Engineer: The surface in question is a mostly helical face of a MarR family transcriptional regulator from Pseudomonadota, where arginines flank a hydrophobic patch. An 82-residue minibinder covers it with two helices.

The target sequence is: MSTAAKETTRTEGVIETGHLWQRPGFLIRRLNQIHIALFFESCKDFAITPVQYGLLTTLSEQPNLDQTSLCAEVGVDRTTMADVLRRLEERGLVKRAPSASDGRVKIANITTKGRAIMRDMYASMREAQVKFLAPLEEKDQAVFIRMMMQLVEGNNQYGRTSLKHFD

The starting binder is: ELEEFREEFRQFVIDSIKLGPFIIRIIRGELRKATSPEGRKEIRQYLPDALEEHARNVREGLEDLGAEGREILRRERERRRQ

Modelled complex:
């Protein structure tokens, strides 16, 4: 199918069909719950939740982030972020300290224990991702990820929090 | 459109109800396998963390579906005025 004609026709068809299994909202909600189930199945040995994993990933790549910056990077609200940071600090995976530039601001850093868990989880996370995408051929897997990123980037203004990477 | 929305809402509730026990079953299996005090402590914290995230996901989904439902009703009222 031609790219331009396919996009125009399929977008209108999907929007106007009304069949439950073709509605994007239904598909997204169901795929999210499938993804969560696969994450727990593959990563259960580490006792890390999906949100905790996302936060640890962010901190492993970017040190010394404050809570506002973390919300922007991860895309979760401040109440959720505060709870997750507290839990991770209680487990010794994250450490918080006052910022040198403003003592009222706390910054977060992943600990040596946190980095070790992230390293050890890599194979399990890959397994979960492979299972999630397995019904698609490899070429279609890359296309699917790219399209999801396009939708997130183009609609970032409608999210509950704004993802920093797509501002 | 309203009938399909009701089925979408119903399916979300069913999926949410099924996912909770699945998560609990997974974590209980890890608790049975844990042999050290440190391991058991981590798994005991894992369960409430996982259930709290599930509850947040369900709440957010219900909020989104509620907003969608209100928009469907608004469009139905506007159509009837024509």
């Amino acid at each position: 199918m031609s790219t331009a004609a396919k996009e125009t026709t399929r977008t209108e068809g999907v929007i106007e069909t009304g069949h439950l299994w073709q509605r994007p909202g239904f598909l997204i909600r169901r795929l999210n719950q499938i993804h969560i189930a696969l994450f727990f199945e593959s990563c259960k040995d580490f006792a890390i939740t999906p949100v905790q994993y996302g936060l640890l990933t962010t901190l492993s790549e970017q040190p010394n982030l404050d809570q506002t910056s973390l919300c922007a990077e991860v895309g979760v609200d401040r109440t959720t972020m505060a709870d997750v940071l507290r839990r991770l600090e209680e487990r010794g995976l994250v450490k918080r300290a006052p910022s040198a530039s403003d003592g009222r601001v706390k910054i977060a850093n992943i600990t040596t224990k946190g980095r070790a868990i992230m390293r050890d989880m890599y194979a399990s996370m890959r397994e979960a991702q492979v299972k999630f995408l397995a019904p698609l051929e490899e070429k279609d897997q890359a296309v699917f990820i790219r399209m999801m990123m396009q939708l997130v980037e183009g609609n970032n203004q409608y999210g509950r929090t704004s993802l920093k990477h797509f501002d | 459109e309203l009938e399909e929305f009701r089925e979408e809402f119903r399916q979300f509730v069913i999926d949410s109800i099924k996912l909770g026990p699945f998560i609990i079953r997974i974590i209980r299996g890890e608790l049975r396998k844990a042999t050290s005090p440190e391991g058991r402590k981590e798994i005991r914290q894992y369960l409430p963390d996982a259930l709290e995230e599930h509850a947040r996901n369900v709440r957010e989904g219900l909020e989104d579906l509620g907003a969608e439902g209100r928009e469907i009703l608004r469009r139905e009222r506007e159509r009837r005025r024509q």

What happens with A50T, written A50->T, in the binder's second helix?

Analyst: Every structure and effect here comes from a model's prediction and assessment of the interface, not from measurement. A50->T is computed to be strongly unfavorable against the parent, meaning the best design so far. The alanine rests against target F40, and the variant has no reliable placement. A branched, polar side chain may fit poorly beside that ring.

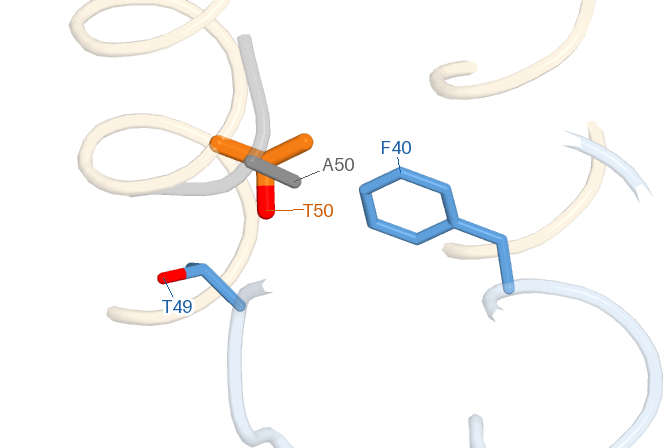
A50->T near target F40 and T49, with the old side chain gray, the new one orange and target residues blue. Dashes in these pictures mark polar contacts in a single prediction; only those that persist from model to model count as bonds in the text.

Engineer: What about E68->Y, farther along that helix?

Analyst: The modelled interaction is about the same, so the parent stays. Glutamate forms salt bridges with target R23 and R29, while tyrosine lies against R23 and hydrogen-bonds to it. The new contacts may offset the lost charge pairing.

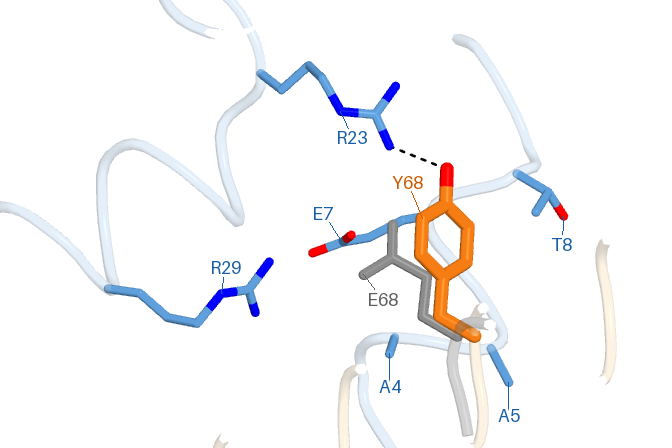
E68->Y with target R23 and R29.

Engineer: And nearby L65->K?

Analyst: The modelled interaction gets weaker, and leucine stays. It leans on target R29, whereas lysine finds no lasting partner. R29 also trades its salt bridge with binder E8 for one with binder D64, so losing the leucine may unsettle that arginine's surroundings.

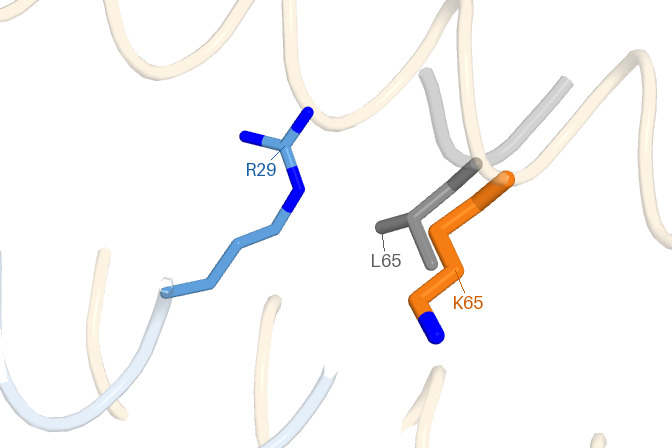
L65->K with target R29.

Engineer: How does E30->Q, in the first helix, fare?

Analyst: It is computed to be favorable, and this variant becomes the parent. Glutamate sits close to another negative charge, target D45. Glutamine keeps the packing against target K44 and hydrogen-bonds to D45, plausibly turning a repulsion into an attraction with little change in size.

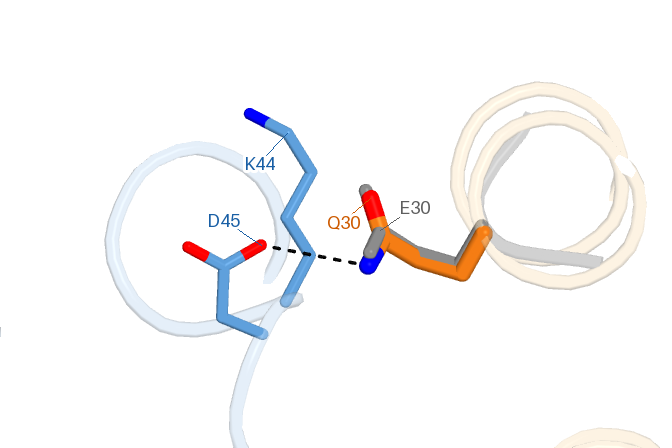
E30->Q with target K44 and D45.

Engineer: Suppose F12->I/D15->N/D49->L/R56->E come together, across both helices.

Analyst: The modelled interaction gets much weaker, and the set is dropped. In the parent, binder F12 and R56 touch target R29 and T80, respectively, while binder D15 and D49 pair with target R30 and R87. Removing those acids could be costly, but the variant's position is uncertain and no single mutation can be blamed.

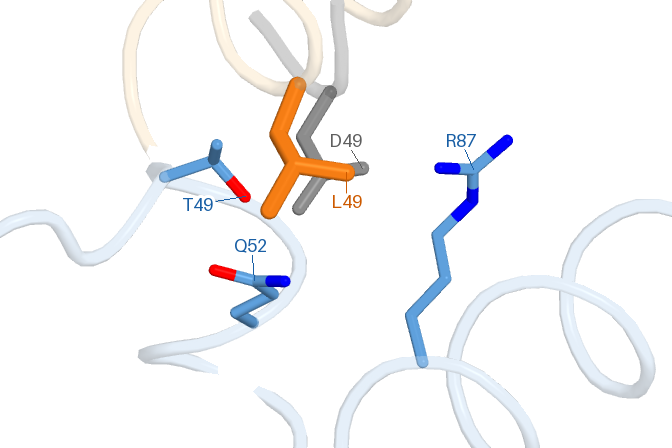
D49->L with target T49, Q52 and R87.

Engineer: What does Y46->W do in the second helix?

Analyst: It is computed to be strongly unfavorable, so the parent is unchanged. Tyrosine nestles among target F40, A47, I48 and T49. With tryptophan, no dependable arrangement emerges, perhaps because the larger ring is hard to accommodate in this parent.

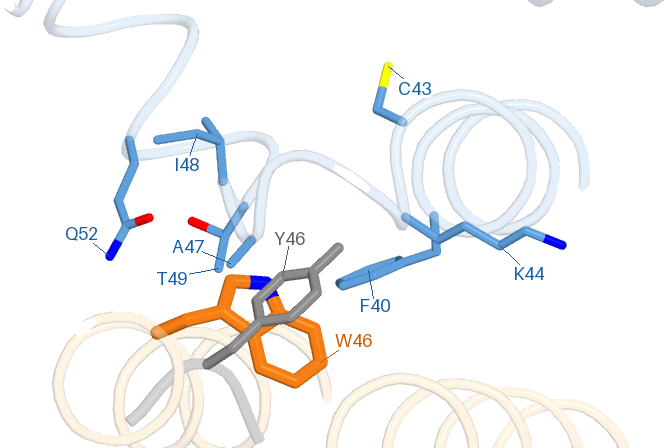
Y46->W with target F40, K44, A47, I48 and T49.

Engineer: And Y46->R at the same position?

Analyst: The modelled interaction again gets much weaker, and tyrosine stays. The complex is too uncertain to read new contacts from. Arginine replaces an aromatic ring with a flexible, charged chain, which probably suits the nonpolar patch around target F40 poorly.

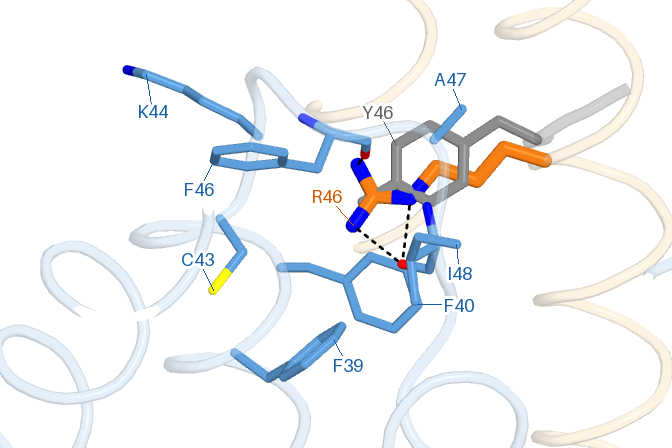
Y46->R with target F40, K44, A47 and I48.

Engineer: What comes of shortening a second-helix acid with E52->D?

Analyst: It is computed to be roughly neutral and is not kept. Glutamate lies near the like charge of target D83, while aspartate only grazes target R87. Binder E68 also loses its salt bridge to target R29, so any relief from repulsion may be cancelled elsewhere.

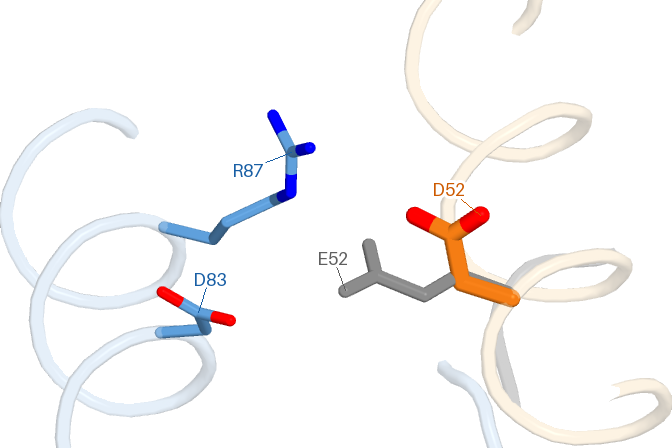
E52->D with target D83 and R87.

Engineer: How about E7->D/F12->S/F22->W/E53->R, spanning both helices?

Analyst: That is computed to be highly unfavorable and is discarded. In the parent, binder E7, F12 and F22 meet target L20, R29 and A37, respectively. Binder E53 hydrogen-bonds to target T49 and the backbone of V51, an arrangement arginine is unlikely to reproduce. The variant has no trustworthy placement, though, and the mutations' effects cannot be separated.

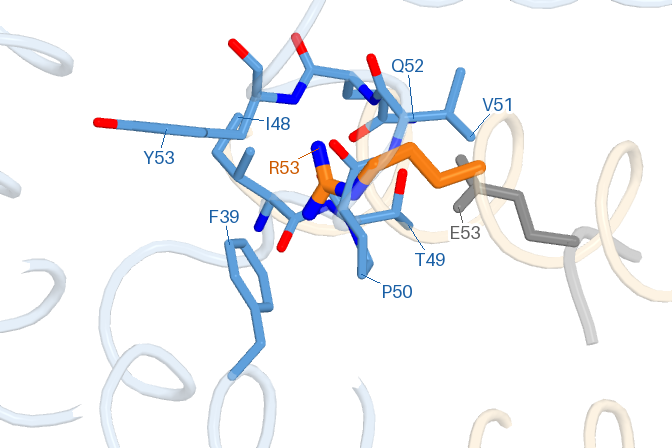
E53->R with target T49, V51 and Q52, the variant overlaid on the parent's pose.

Engineer: What if E8->R reverses a charge in the first helix?

Analyst: The modelled interaction gets weaker, so glutamate remains. It forms salt bridges with target R23 and R29 and a hydrogen bond to the backbone of target F26. Arginine still touches target L20 and F26 but brings positive charge beside both arginines, probably repelling them. The backbone hydrogen bond between binder S16 and target Q33 also goes, as does binder E68's bridge to R29.

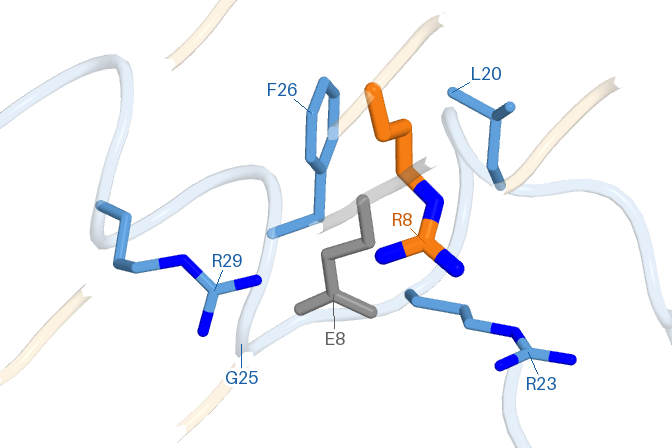
E8->R with target L20, R23, F26 and R29.

Engineer: What about I23->Y/K33->R/D49->S/E53->W, across the two helices?

Analyst: The modelled interaction gets far weaker, and none is retained. In the parent, binder I23 contacts target F40 and binder K33 skims target D45. Binder D49 bonds to target Q52 and R87, and binder E53 to target T49 and V51. Losing that polar network may matter, but the variant's geometry is unresolved and the cause could lie with any of the mutations.

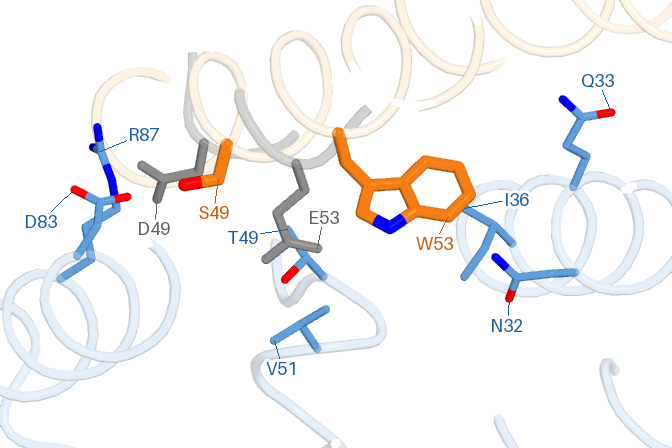
E53->W and D49->S with target T49, V51, D83 and R87.

Engineer: How does E42->L in the second helix compare?

Analyst: The modelled interaction is essentially unchanged, and the parent stays. Glutamate forms a salt bridge with target R91, and leucine packs against it instead. Arginine offers both a charged tip and a hydrocarbon stem, which may let either partner serve.

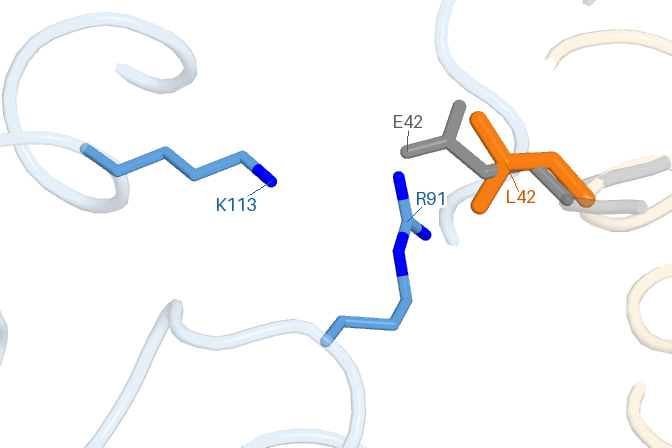
E42->L with target R91 and K113.

Engineer: And E4->S/E42->L/Q45->D/Y46->W, with one mutation early in the first helix and the rest in the second?

Analyst: This variant is computed to be favorable and becomes the parent. Binder position 4 gives up packing against target G18 for a faint touch on target R23, and binder L42 again rests on target R91. Binder D45 replaces glutamine's hydrogen bond to target R87 with a salt bridge, despite the nearby negative charge of target E90.

Binder W46 keeps contact with target F40, A47 and I48, exchanges T49 for K44, and hydrogen-bonds to the I48 backbone. Binder Q30 gains a hydrogen bond to the K44 backbone, while binder E68 loses its bridge to target R29. Alone, Y46->W is computed to be strongly unfavorable and E42->L neutral, so the benefit seems to depend on context. No single mutation earns the credit.

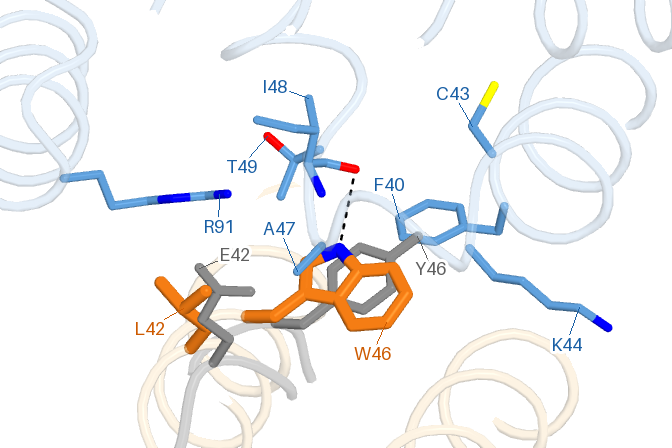
Y46->W and E42->L with target F40, K44, I48 and R91.

Engineer: What does R56->W do in this parent's second helix?

Analyst: The modelled interaction gets much weaker, so arginine stays. It only brushes target V51, V76 and T80, and tryptophan scarcely reaches target G75, which explains little. Farther away, binder F5, E8 and F12 gain packing contacts, but E8 loses its bonds to target R23, R29 and the F26 backbone. The bulky ring may shift how the binder sits.

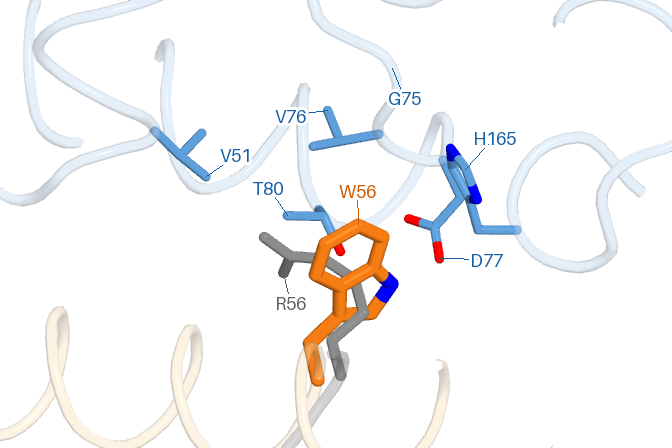
R56->W with target V51, G75, V76 and T80.

Engineer: What about L65->I, in the same helix?

Analyst: It is computed to be unfavorable and is not adopted. Both side chains lie against target R29, but binder E8 loses its hydrogen bond to the target F26 backbone. Taken with the lysine variant, this suggests that leucine's particular shape helps organize the site.

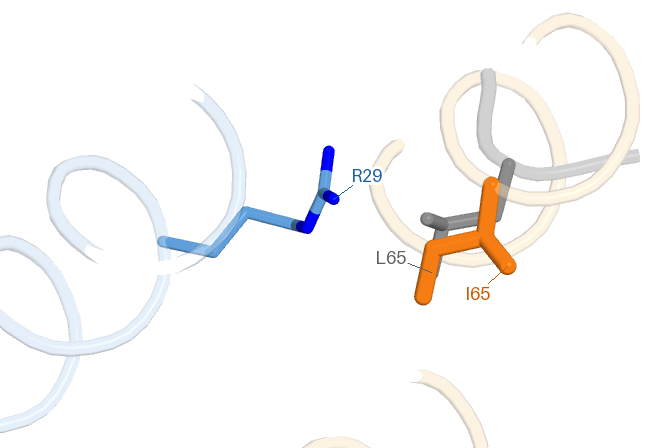
L65->I with target R29.

Engineer: And F12->H, in the first helix?

Analyst: The modelled interaction gets weaker, leaving phenylalanine in place. Its ring packs against target R29, whereas histidine makes only glancing contact with target R29 and Q33. Binder S16 loses its hydrogen bonds to Q33, although binder E68 regains its bridge to R29. The smaller, more polar ring probably fills the space less well.

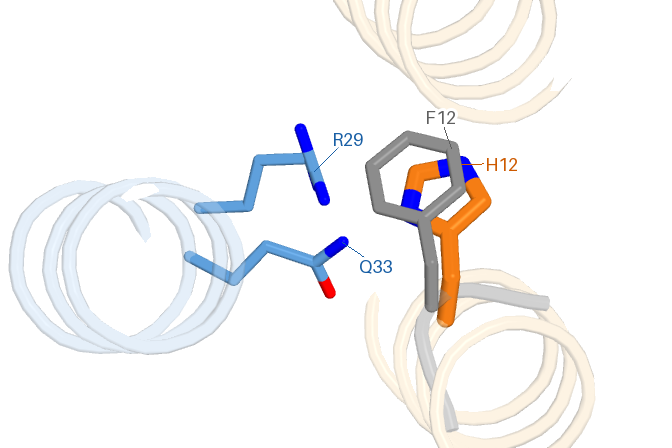
F12->H with target R29 and Q33.

Engineer: What happens with L73->R, in the second helix?

Analyst: It is computed to be about neutral and is not kept. Neither side chain makes lasting contact with the target, which is consistent with so little change.

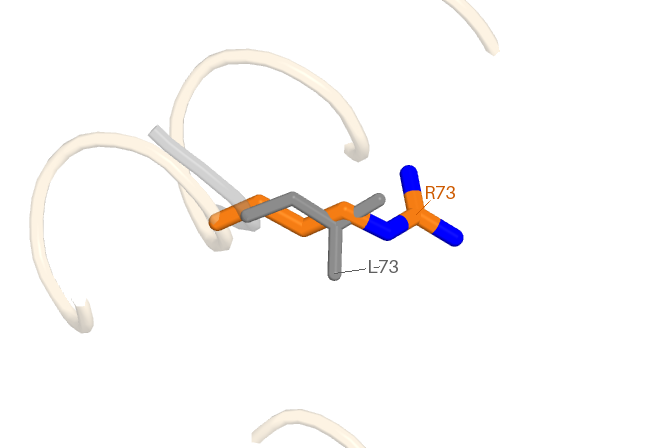
L73->R, with no target residue close enough to be drawn.

Engineer: Which design comes out best overall?

Analyst: The predictions favor the one carrying E4->S/E30->Q/E42->L/Q45->D/Y46->W. Its modelled interaction is stronger than the starting binder's, and its interface is predicted with confidence.

Its sequence is: ELESFREEFRQFVIDSIKLGPFIIRIIRGQLRKATSPEGRKLIRDWLPDALEEHARNVREGLEDLGAEGREILRRERERRRQ

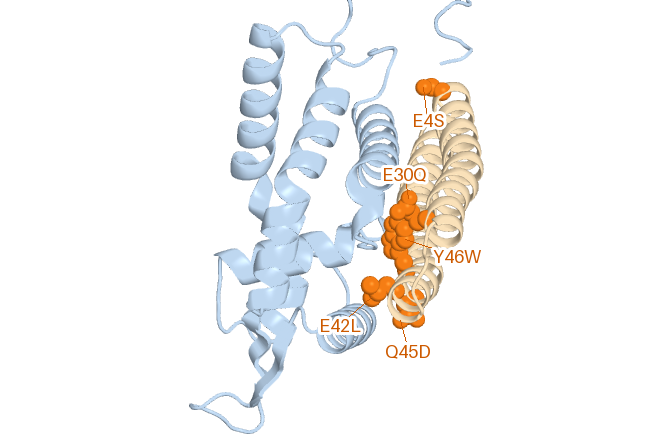
The whole final complex, with the target pale blue, the binder pale orange and side chains that differ from the start as orange spheres.

Engineer: So what does this target want from a binder?

Analyst: Around target R23, F26 and R29, the predictions favor an acid at binder position 8, phenylalanine at 12 and leucine at 65. Beside target D45, they favor a neutral hydrogen-bonding side chain at 30. The patch around target F40 suits a small alanine at 50 and an aromatic ring at 46, with tryptophan favored only alongside its companion mutations.

The modelled interface also uses binder L19, F22 and I23 for nonpolar packing, binder D15 to pair with target R30, binder D45 and D49 to pair with target R87, and binder E53 to hydrogen-bond with target T49 and V51. No variant isolates those contributions. Binder positions 42, 52, 68 and 73 tolerate the substitutions tried.

The predictions argue against positive charge at binder positions 8, 46 and 65, an acid at 30, and a bulky ring at 56. They also disfavor seemingly modest changes where side chains pack: histidine at 12, threonine at 50 and isoleucine at 65.